The binder covered a surface of a SWIM-type domain-containing protein from Mesangiospermae that comprised an aromatic-rich helix, neighbouring strands and loops, and the hydrophobic end of the chain. A 90-residue minibinder, it faced this surface mainly with its second and third helices.

Target sequence: MPAATSVSLAVADAVWAEIRSAGRASDEHLSILETLFGKNMLRACKIVDERGVRRVTGAPSGRSVFLVMGESKRKEEYLCFPEHLCTCYSFFYDVVGRGEQLSCKHQLAARLAEAVGEHQEVEVKDEELANMLVIL

Starting binder sequence: SSKKERERARLKKIIEAKLKALAKDFVADYRAYKKANPGDQVTLAEFLERNFKKYEGRLDEINAIAAKIGMSPDDVLEEFFEEARKIAAQ

The two are predicted to dock like this:
Amino acid sequence: MPAATSVSLAVADAVWAEIRSAGRASDEHLSILETLFGKNMLRACKIVDERGVRRVTGAPSGRSVFLVMGESKRKEEYLCFPEHLCTCYSFFYDVVGRGEQLSCKHQLAARLAEAVGEHQEVEVKDEELANMLVIL
Amino acid sequence: SSKKERERARLKKIIEAKLKALAKDFVADYRAYKKANPGDQVTLAEFLERNFKKYEGRLDEINAIAAKIGMSPDDVLEEFFEEARKIAAQ
Repeated sequence: MPAATSVSLAVADAVWAEIRSAGRASDEHLSILETLFGKNMLRACKIVDERGVRRVTGAPSGRSVFLVMGESKRKEEYLCFPEHLCTCYSFFYDVVGRGEQLSCKHQLAARLAEAVGEHQEVEVKDEELANMLVIL
Repeated sequence: SSKKERERARLKKIIEAKLKALAKDFVADYRAYKKANPGDQVTLAEFLERNFKKYEGRLDEINAIAAKIGMSPDDVLEEFFEEARKIAAQ
């Protein structure tokens, strides 16, 4: 199981690299990603289409985190490092706890938006970034 | 109704007390980990990720109470992190 998960993520990384190189996601790219990530990939596409992804970069460090739009009014955005972590409950329960998903939709939205260049770039001072990351 | 409002307030206080107690234990574990591993720049969220099974049961208990007042697991997790952040800043 862990080895199969690692292979799936390596395949996904190759697809992300191809999307980034092309500047767009083909139907074949999205089909592979949907096979790996299920319905979360479709949900991620919706978030990106709604322009729900921002990358916040601290100056001068150059460190960054993604902010990804929530689908409910009670939680506007989630902090996300697409390869490791999201602050949403689905990441902790469905990815970490139950292991039923390889990634949450917010992680996938951040990866997709960055790869196709559909994210917003925001620069803040490192002090502001540190305040945002306190919960991380 | 005002009876429902009082019950909601009482349950909210129970949830807050349980979250504060859990967050206190969690931050103590986090600080102990960082002391033992000074080169590891782990954050509170990363520490929770690595150790989720340890805290999951207590979070589930809180979620069960929170559901009675319409508080989602996302709401509970957000308040957990807020409490943890406050304690870690002390």

All structures and binding outcomes described here were computational estimates, and none was measured. Each step made a change in the baseline, the best binder up to that point.

## Step 1: A45T

A45T, in helix 2, was predicted to leave binding essentially unchanged and was not kept. Threonine preserved alanine's contacts with target Leu85 and Leu136 and also reached Phe92, without evident benefit.

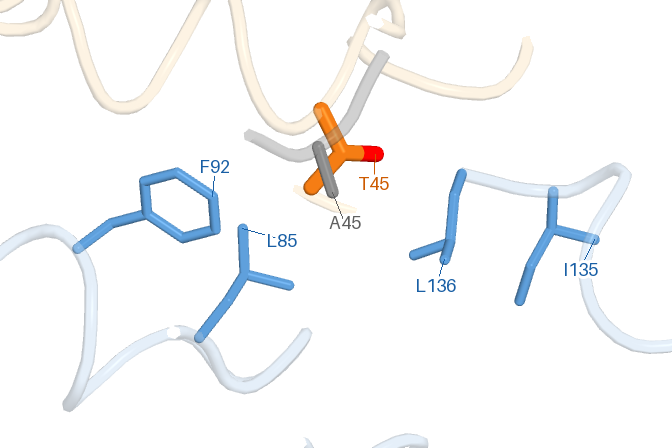
A45T beside target Leu85, Phe92 and Leu136, with the old side chain in gray, the new one in orange and target residues in blue. Only one of the repeated predictions is pictured each time, with dashes for its possible hydrogen bonds; some don't hold up in repeat predictions, and the text doesn't count them.

## Step 2: D60E

The helix 2 change D60E was superior by the score and entered the baseline. Aspartate had only grazed target Tyr93, whereas glutamate, one methylene longer, rested against it. The added reach may have helped, although binder Lys53 lost its hydrogen bond to the backbone of target Gly97.

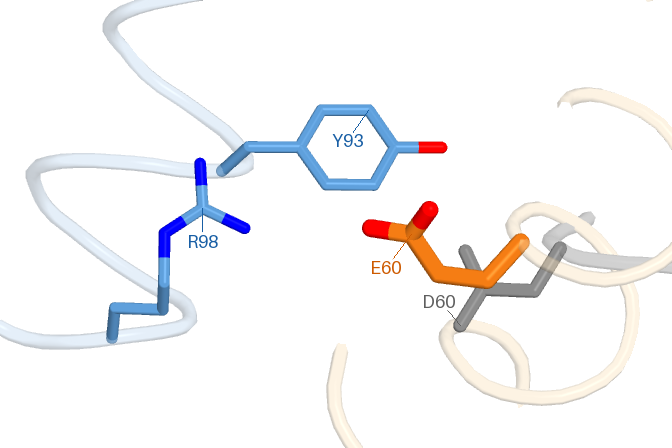
D60E with target Tyr93 and Arg98.

## Step 3: L77K

In helix 3, L77K was predicted to weaken binding greatly, so leucine stayed. It had lain against target Phe92, and the variant could not be placed reliably on the target. The cost of burying a charge at this hydrophobic contact was a likely cause.

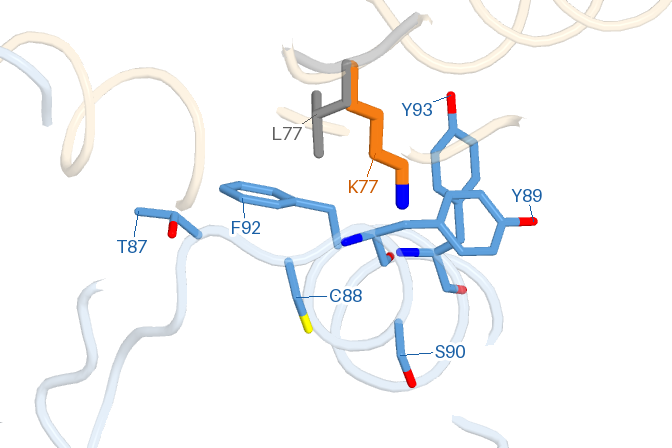
L77K overlaid on the earlier pose, near target Cys88, Tyr89 and Phe92.

## Step 4: P73I

P73I was far inferior by the score and was discarded. This helix 3 proline had contacted target Tyr89, and no dependable complex emerged with isoleucine. Since both are nonpolar, proline's compact shape or backbone constraint probably mattered.

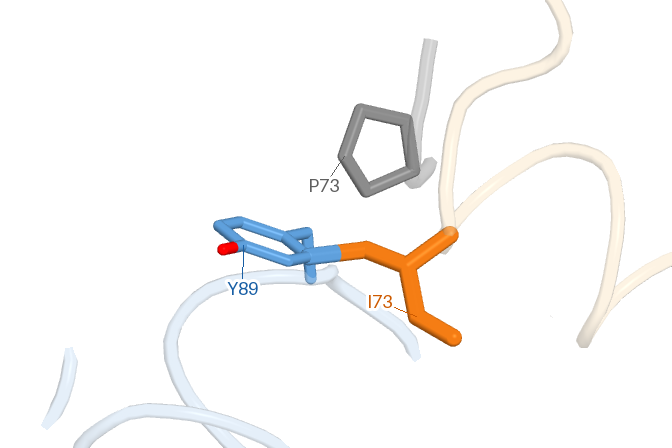
P73I next to target Tyr89.

## Step 5: F52R

Predicted binding weakened sharply with F52R, which was rejected. From helix 2, phenylalanine had nestled among target Phe92, Tyr93, Val96 and Gly97. The variant's placement was uncertain, but a flexible, charged arginine presumably suited this largely nonpolar patch poorly.

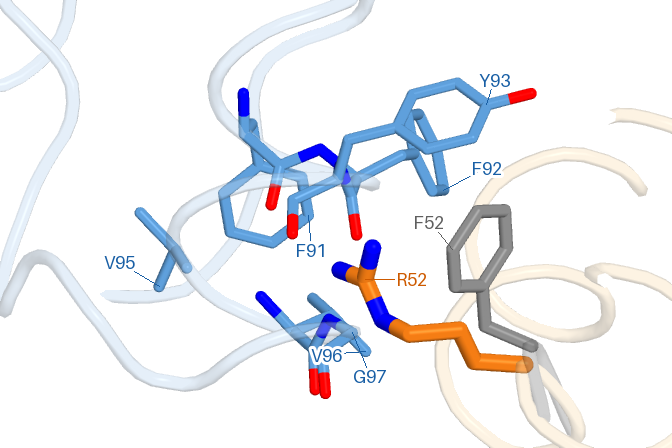
F52R superimposed on the earlier pose, with target Phe92, Tyr93, Val96 and Gly97.

## Step 6: D75E

D75E, in helix 3, was comparable by the score, and aspartate remained. Its salt bridge with target Arg74 became a simple packing contact. Elsewhere, binder Glu49 gained contact with target Leu85, while binder Asp74 lost a hydrogen bond to the backbone of target Tyr89. These shifts were either minor or offsetting.

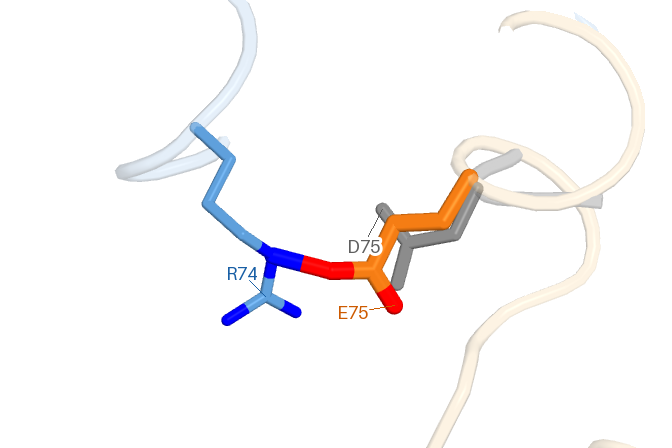
D75E beside target Arg74.

## Step 7: A45M

A45M made no appreciable difference to predicted binding and was set aside. Methionine retained the contacts with target Leu85 and Leu136, including a backbone hydrogen bond to the latter, and extended to Thr87. As with threonine, extra bulk was tolerated but unrewarded.

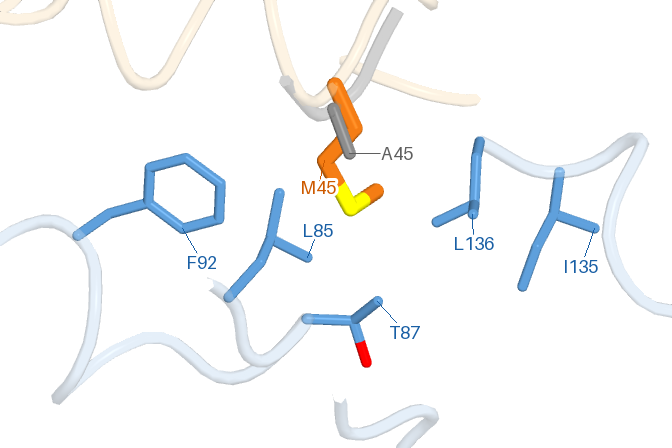
A45M among target Leu85, Thr87 and Leu136.

## Step 8: E60V

By the score, E60V was about level with the baseline, which kept glutamate. Valine made only a glancing contact with target Tyr93, much as the original aspartate had. Packing against that ring therefore could not by itself explain glutamate's earlier advantage.

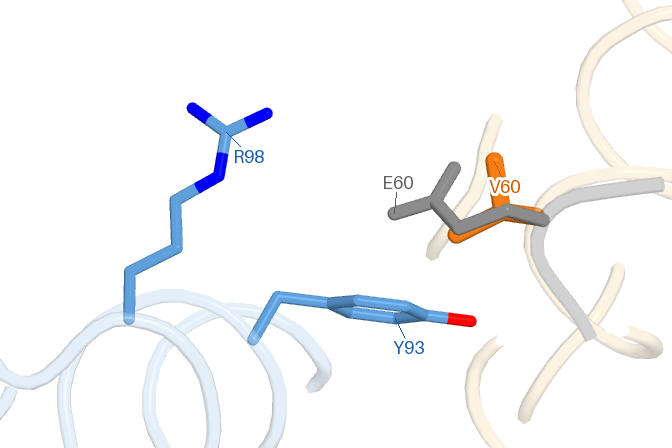
E60V near target Tyr93 and Arg98.

## Step 9: L59F

L59F, in helix 2, was predicted to strengthen binding and was carried forward. Leucine had scarcely reached target Tyr93, whereas phenylalanine settled against Tyr89. Binder Phe52 also gained target Tyr89 while leaving Val96, and binder Glu49 reached target Phe92. Backbone hydrogen bonding at the target's chain end shifted from Leu136 to Ile135. Fuller aromatic packing around Tyr89 plausibly produced the gain.

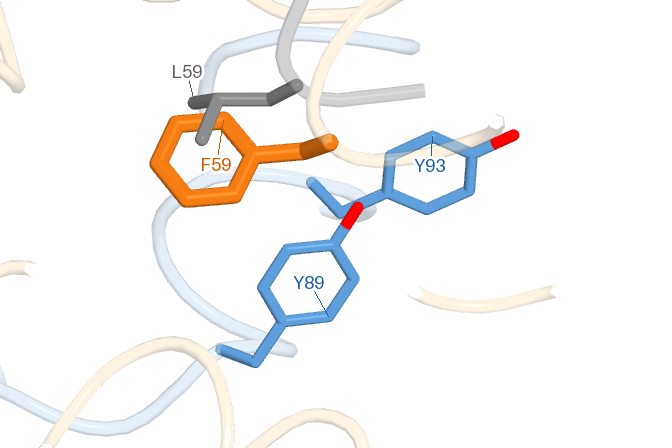
L59F with target Tyr89 and Tyr93.

## Step 10: P73W

With P73W, binding was predicted to weaken severely, and proline was retained. No trustworthy arrangement of the complex showed what became of the contact with target Tyr89. Like isoleucine, the large indole apparently could not substitute for a small, rigid ring.

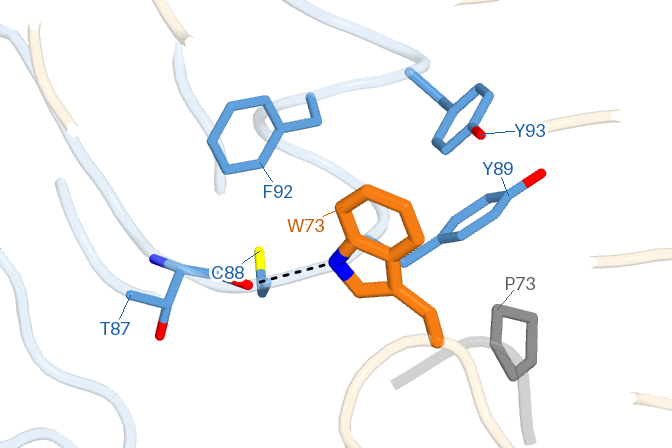
P73W near target Thr87, Cys88 and Tyr89.

## Step 11: E60K

E60K was inferior by the score and was dropped. In this baseline, glutamate both touched and hydrogen-bonded to target Tyr93, and lysine kept only the packing. The salt bridge from binder Glu56 to target Arg98 also disappeared. Given that neutral valine had been tolerated, a positive charge near Arg98 may have been the liability.

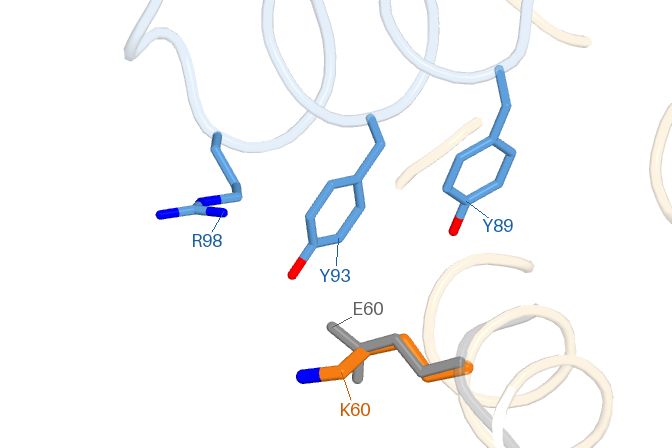
E60K alongside target Tyr89, Tyr93 and Arg98.

## Step 12: F52Y

F52Y was predicted to weaken binding substantially and was not adopted. The ring stayed against target Phe92 and Tyr93 but exchanged Tyr89 for Gly97, and binder Glu56 lost its contacts with target Tyr93 and Arg98. Together with the arginine result, this suggested a snug site with little tolerance for added length or polarity, even a hydroxyl.

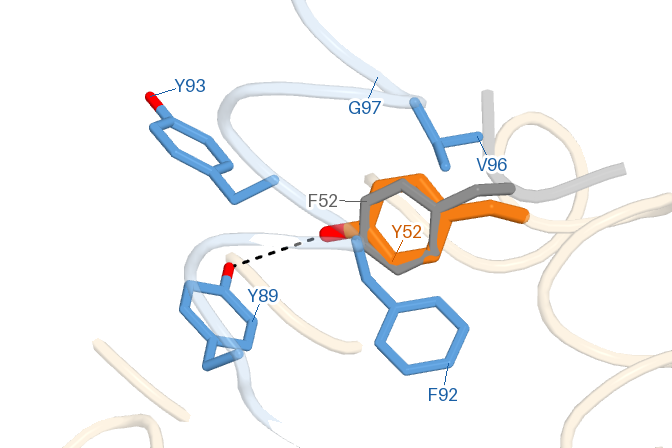
F52Y among target Tyr89, Phe92, Tyr93 and Gly97.

## Step 13: N63W

The helix 2 variant N63W was inferior by the score, leaving asparagine in place. Tryptophan traded a hydrogen bond to target Tyr89 for packing against Tyr89 and Tyr93. Binder Phe52 meanwhile lost target Tyr89, and binder Glu56 lost its salt bridge to target Arg98. The added bulk seemingly disturbed more than it contributed.

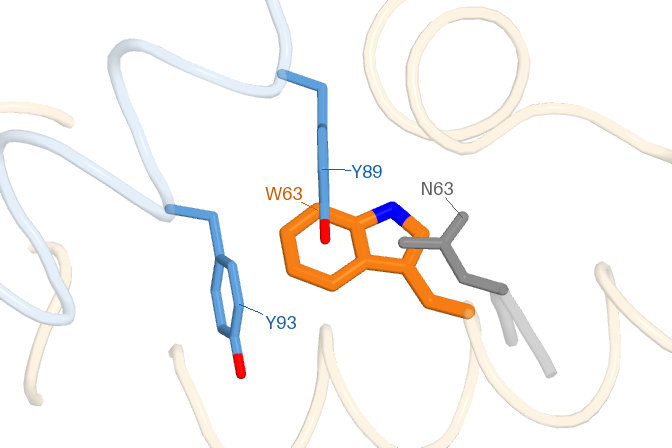
N63W beside target Tyr89 and Tyr93.

## Step 14: D74M

A large weakening of predicted binding followed D74M, and the baseline stood. From helix 3, aspartate had touched target Tyr78 and hydrogen-bonded to the backbone of Tyr89. The variant yielded no reliable binding geometry, perhaps because methionine is a poor replacement for a carboxylate as a hydrogen-bond acceptor.

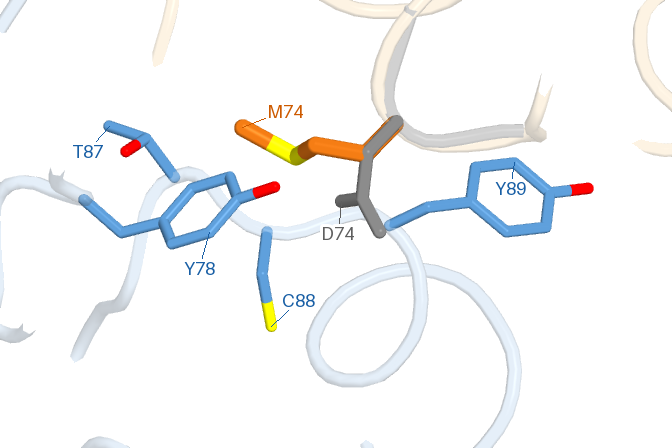
D74M laid over the earlier pose, with target Tyr78 and Tyr89.

## Step 15: L48S

L48S, in helix 2, was markedly inferior by the score and was discarded. Serine still touched target Phe92, but its small polar side chain probably covered the ring much less effectively than leucine. Nearby, binder Ala45 lost contact with target Leu85, as did binder Lys53 with target Gly97.

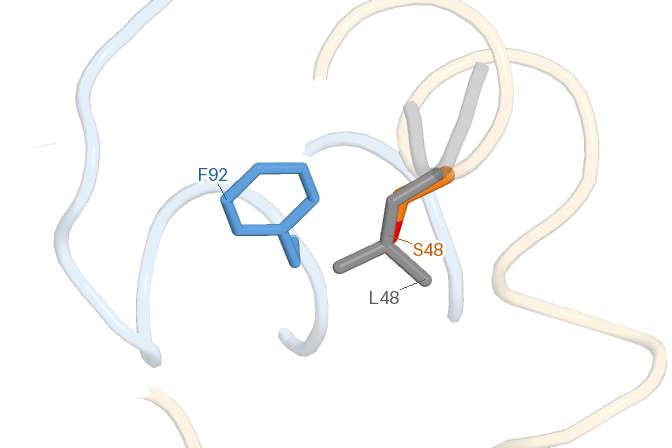
L48S next to target Phe92.

## Step 16: E49K

Binding was predicted to strengthen with E49K, which joined the baseline. Glutamate, in helix 2, had lain against target Phe91 and Phe92. Lysine contacted Phe91 and Val96 and hydrogen-bonded to both the side chain and backbone of target His84. It appeared well suited here, with a hydrocarbon stem for the nonpolar residues and an amino group to donate hydrogen bonds.

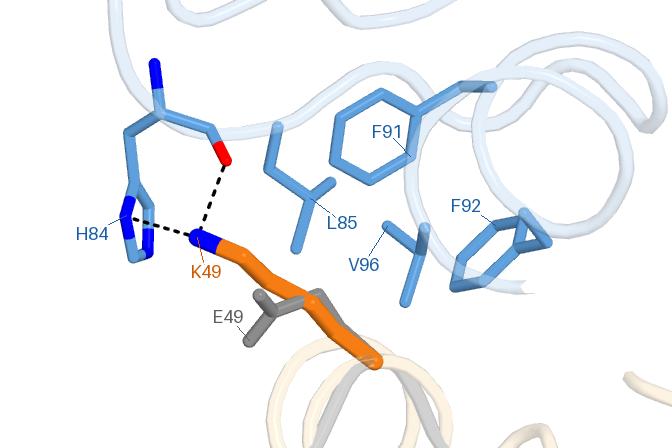
E49K with target His84, Phe91, Phe92 and Val96.

## Step 17: F59R

F59R was far inferior by the score, so phenylalanine remained. Its ring had rested on target Tyr89, whereas the arginine variant could not be positioned with confidence. As leucine had also supported a complex, the position seemed to need a nonpolar side chain.

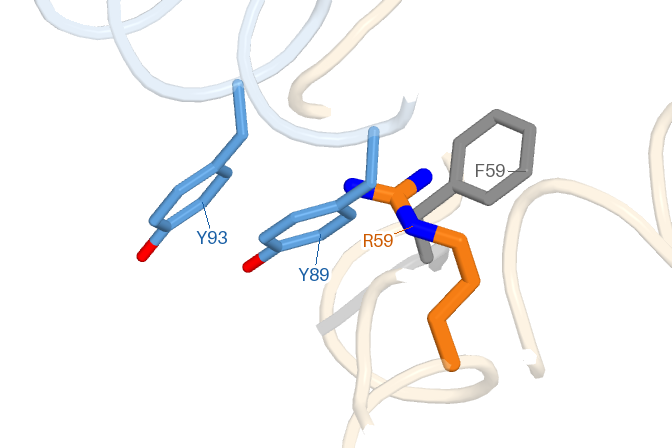
F59R overlaid on the earlier pose, beside target Tyr89 and Tyr93.

## The resulting design

The best design carried L59F/D60E/E49K and was far superior to the starting binder by the score.

Final binder sequence: SSKKERERARLKKIIEAKLKALAKDFVADYRAYKKANPGDQVTLAEFLKRNFKKYEGRFEEINAIAAKIGMSPDDVLEEFFEEARKIAAQ

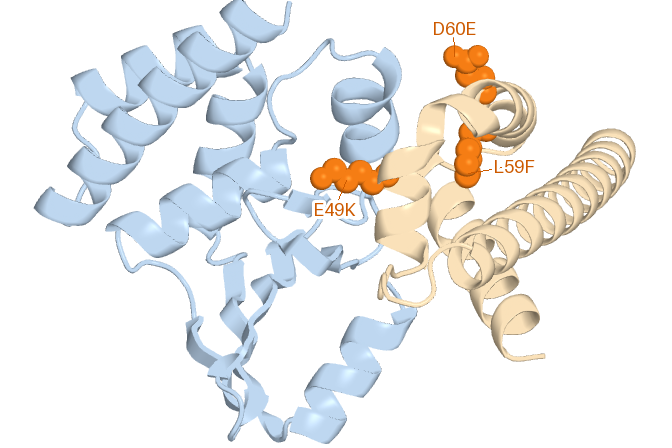
The whole final complex, with the target in pale blue, the binder in pale orange and the E49K/L59F/D60E side chains as orange spheres.

Overall, the predictions favored close nonpolar packing around target Tyr89, Phe92 and Tyr93. On the binder, this meant leucine at 48 and 77, phenylalanine at 52 and 59, and compact proline at 73. Around that core, they favored well-placed polar groups: binder Lys49 for target His84, binder Glu60 for target Tyr93, binder Asn63 for target Tyr89, and binder Asp74 for target Tyr78 and the Tyr89 backbone. Binder positions 45 and 75 tolerated the alternatives tried, and 60 accepted valine.

The changes to avoid, according to the predictions, were charged or polar side chains in the binder's core, larger replacements for its Pro73, a positive charge at 60, and bulky hydrophobic groups in place of its hydrogen-bonding residues at 63 and 74.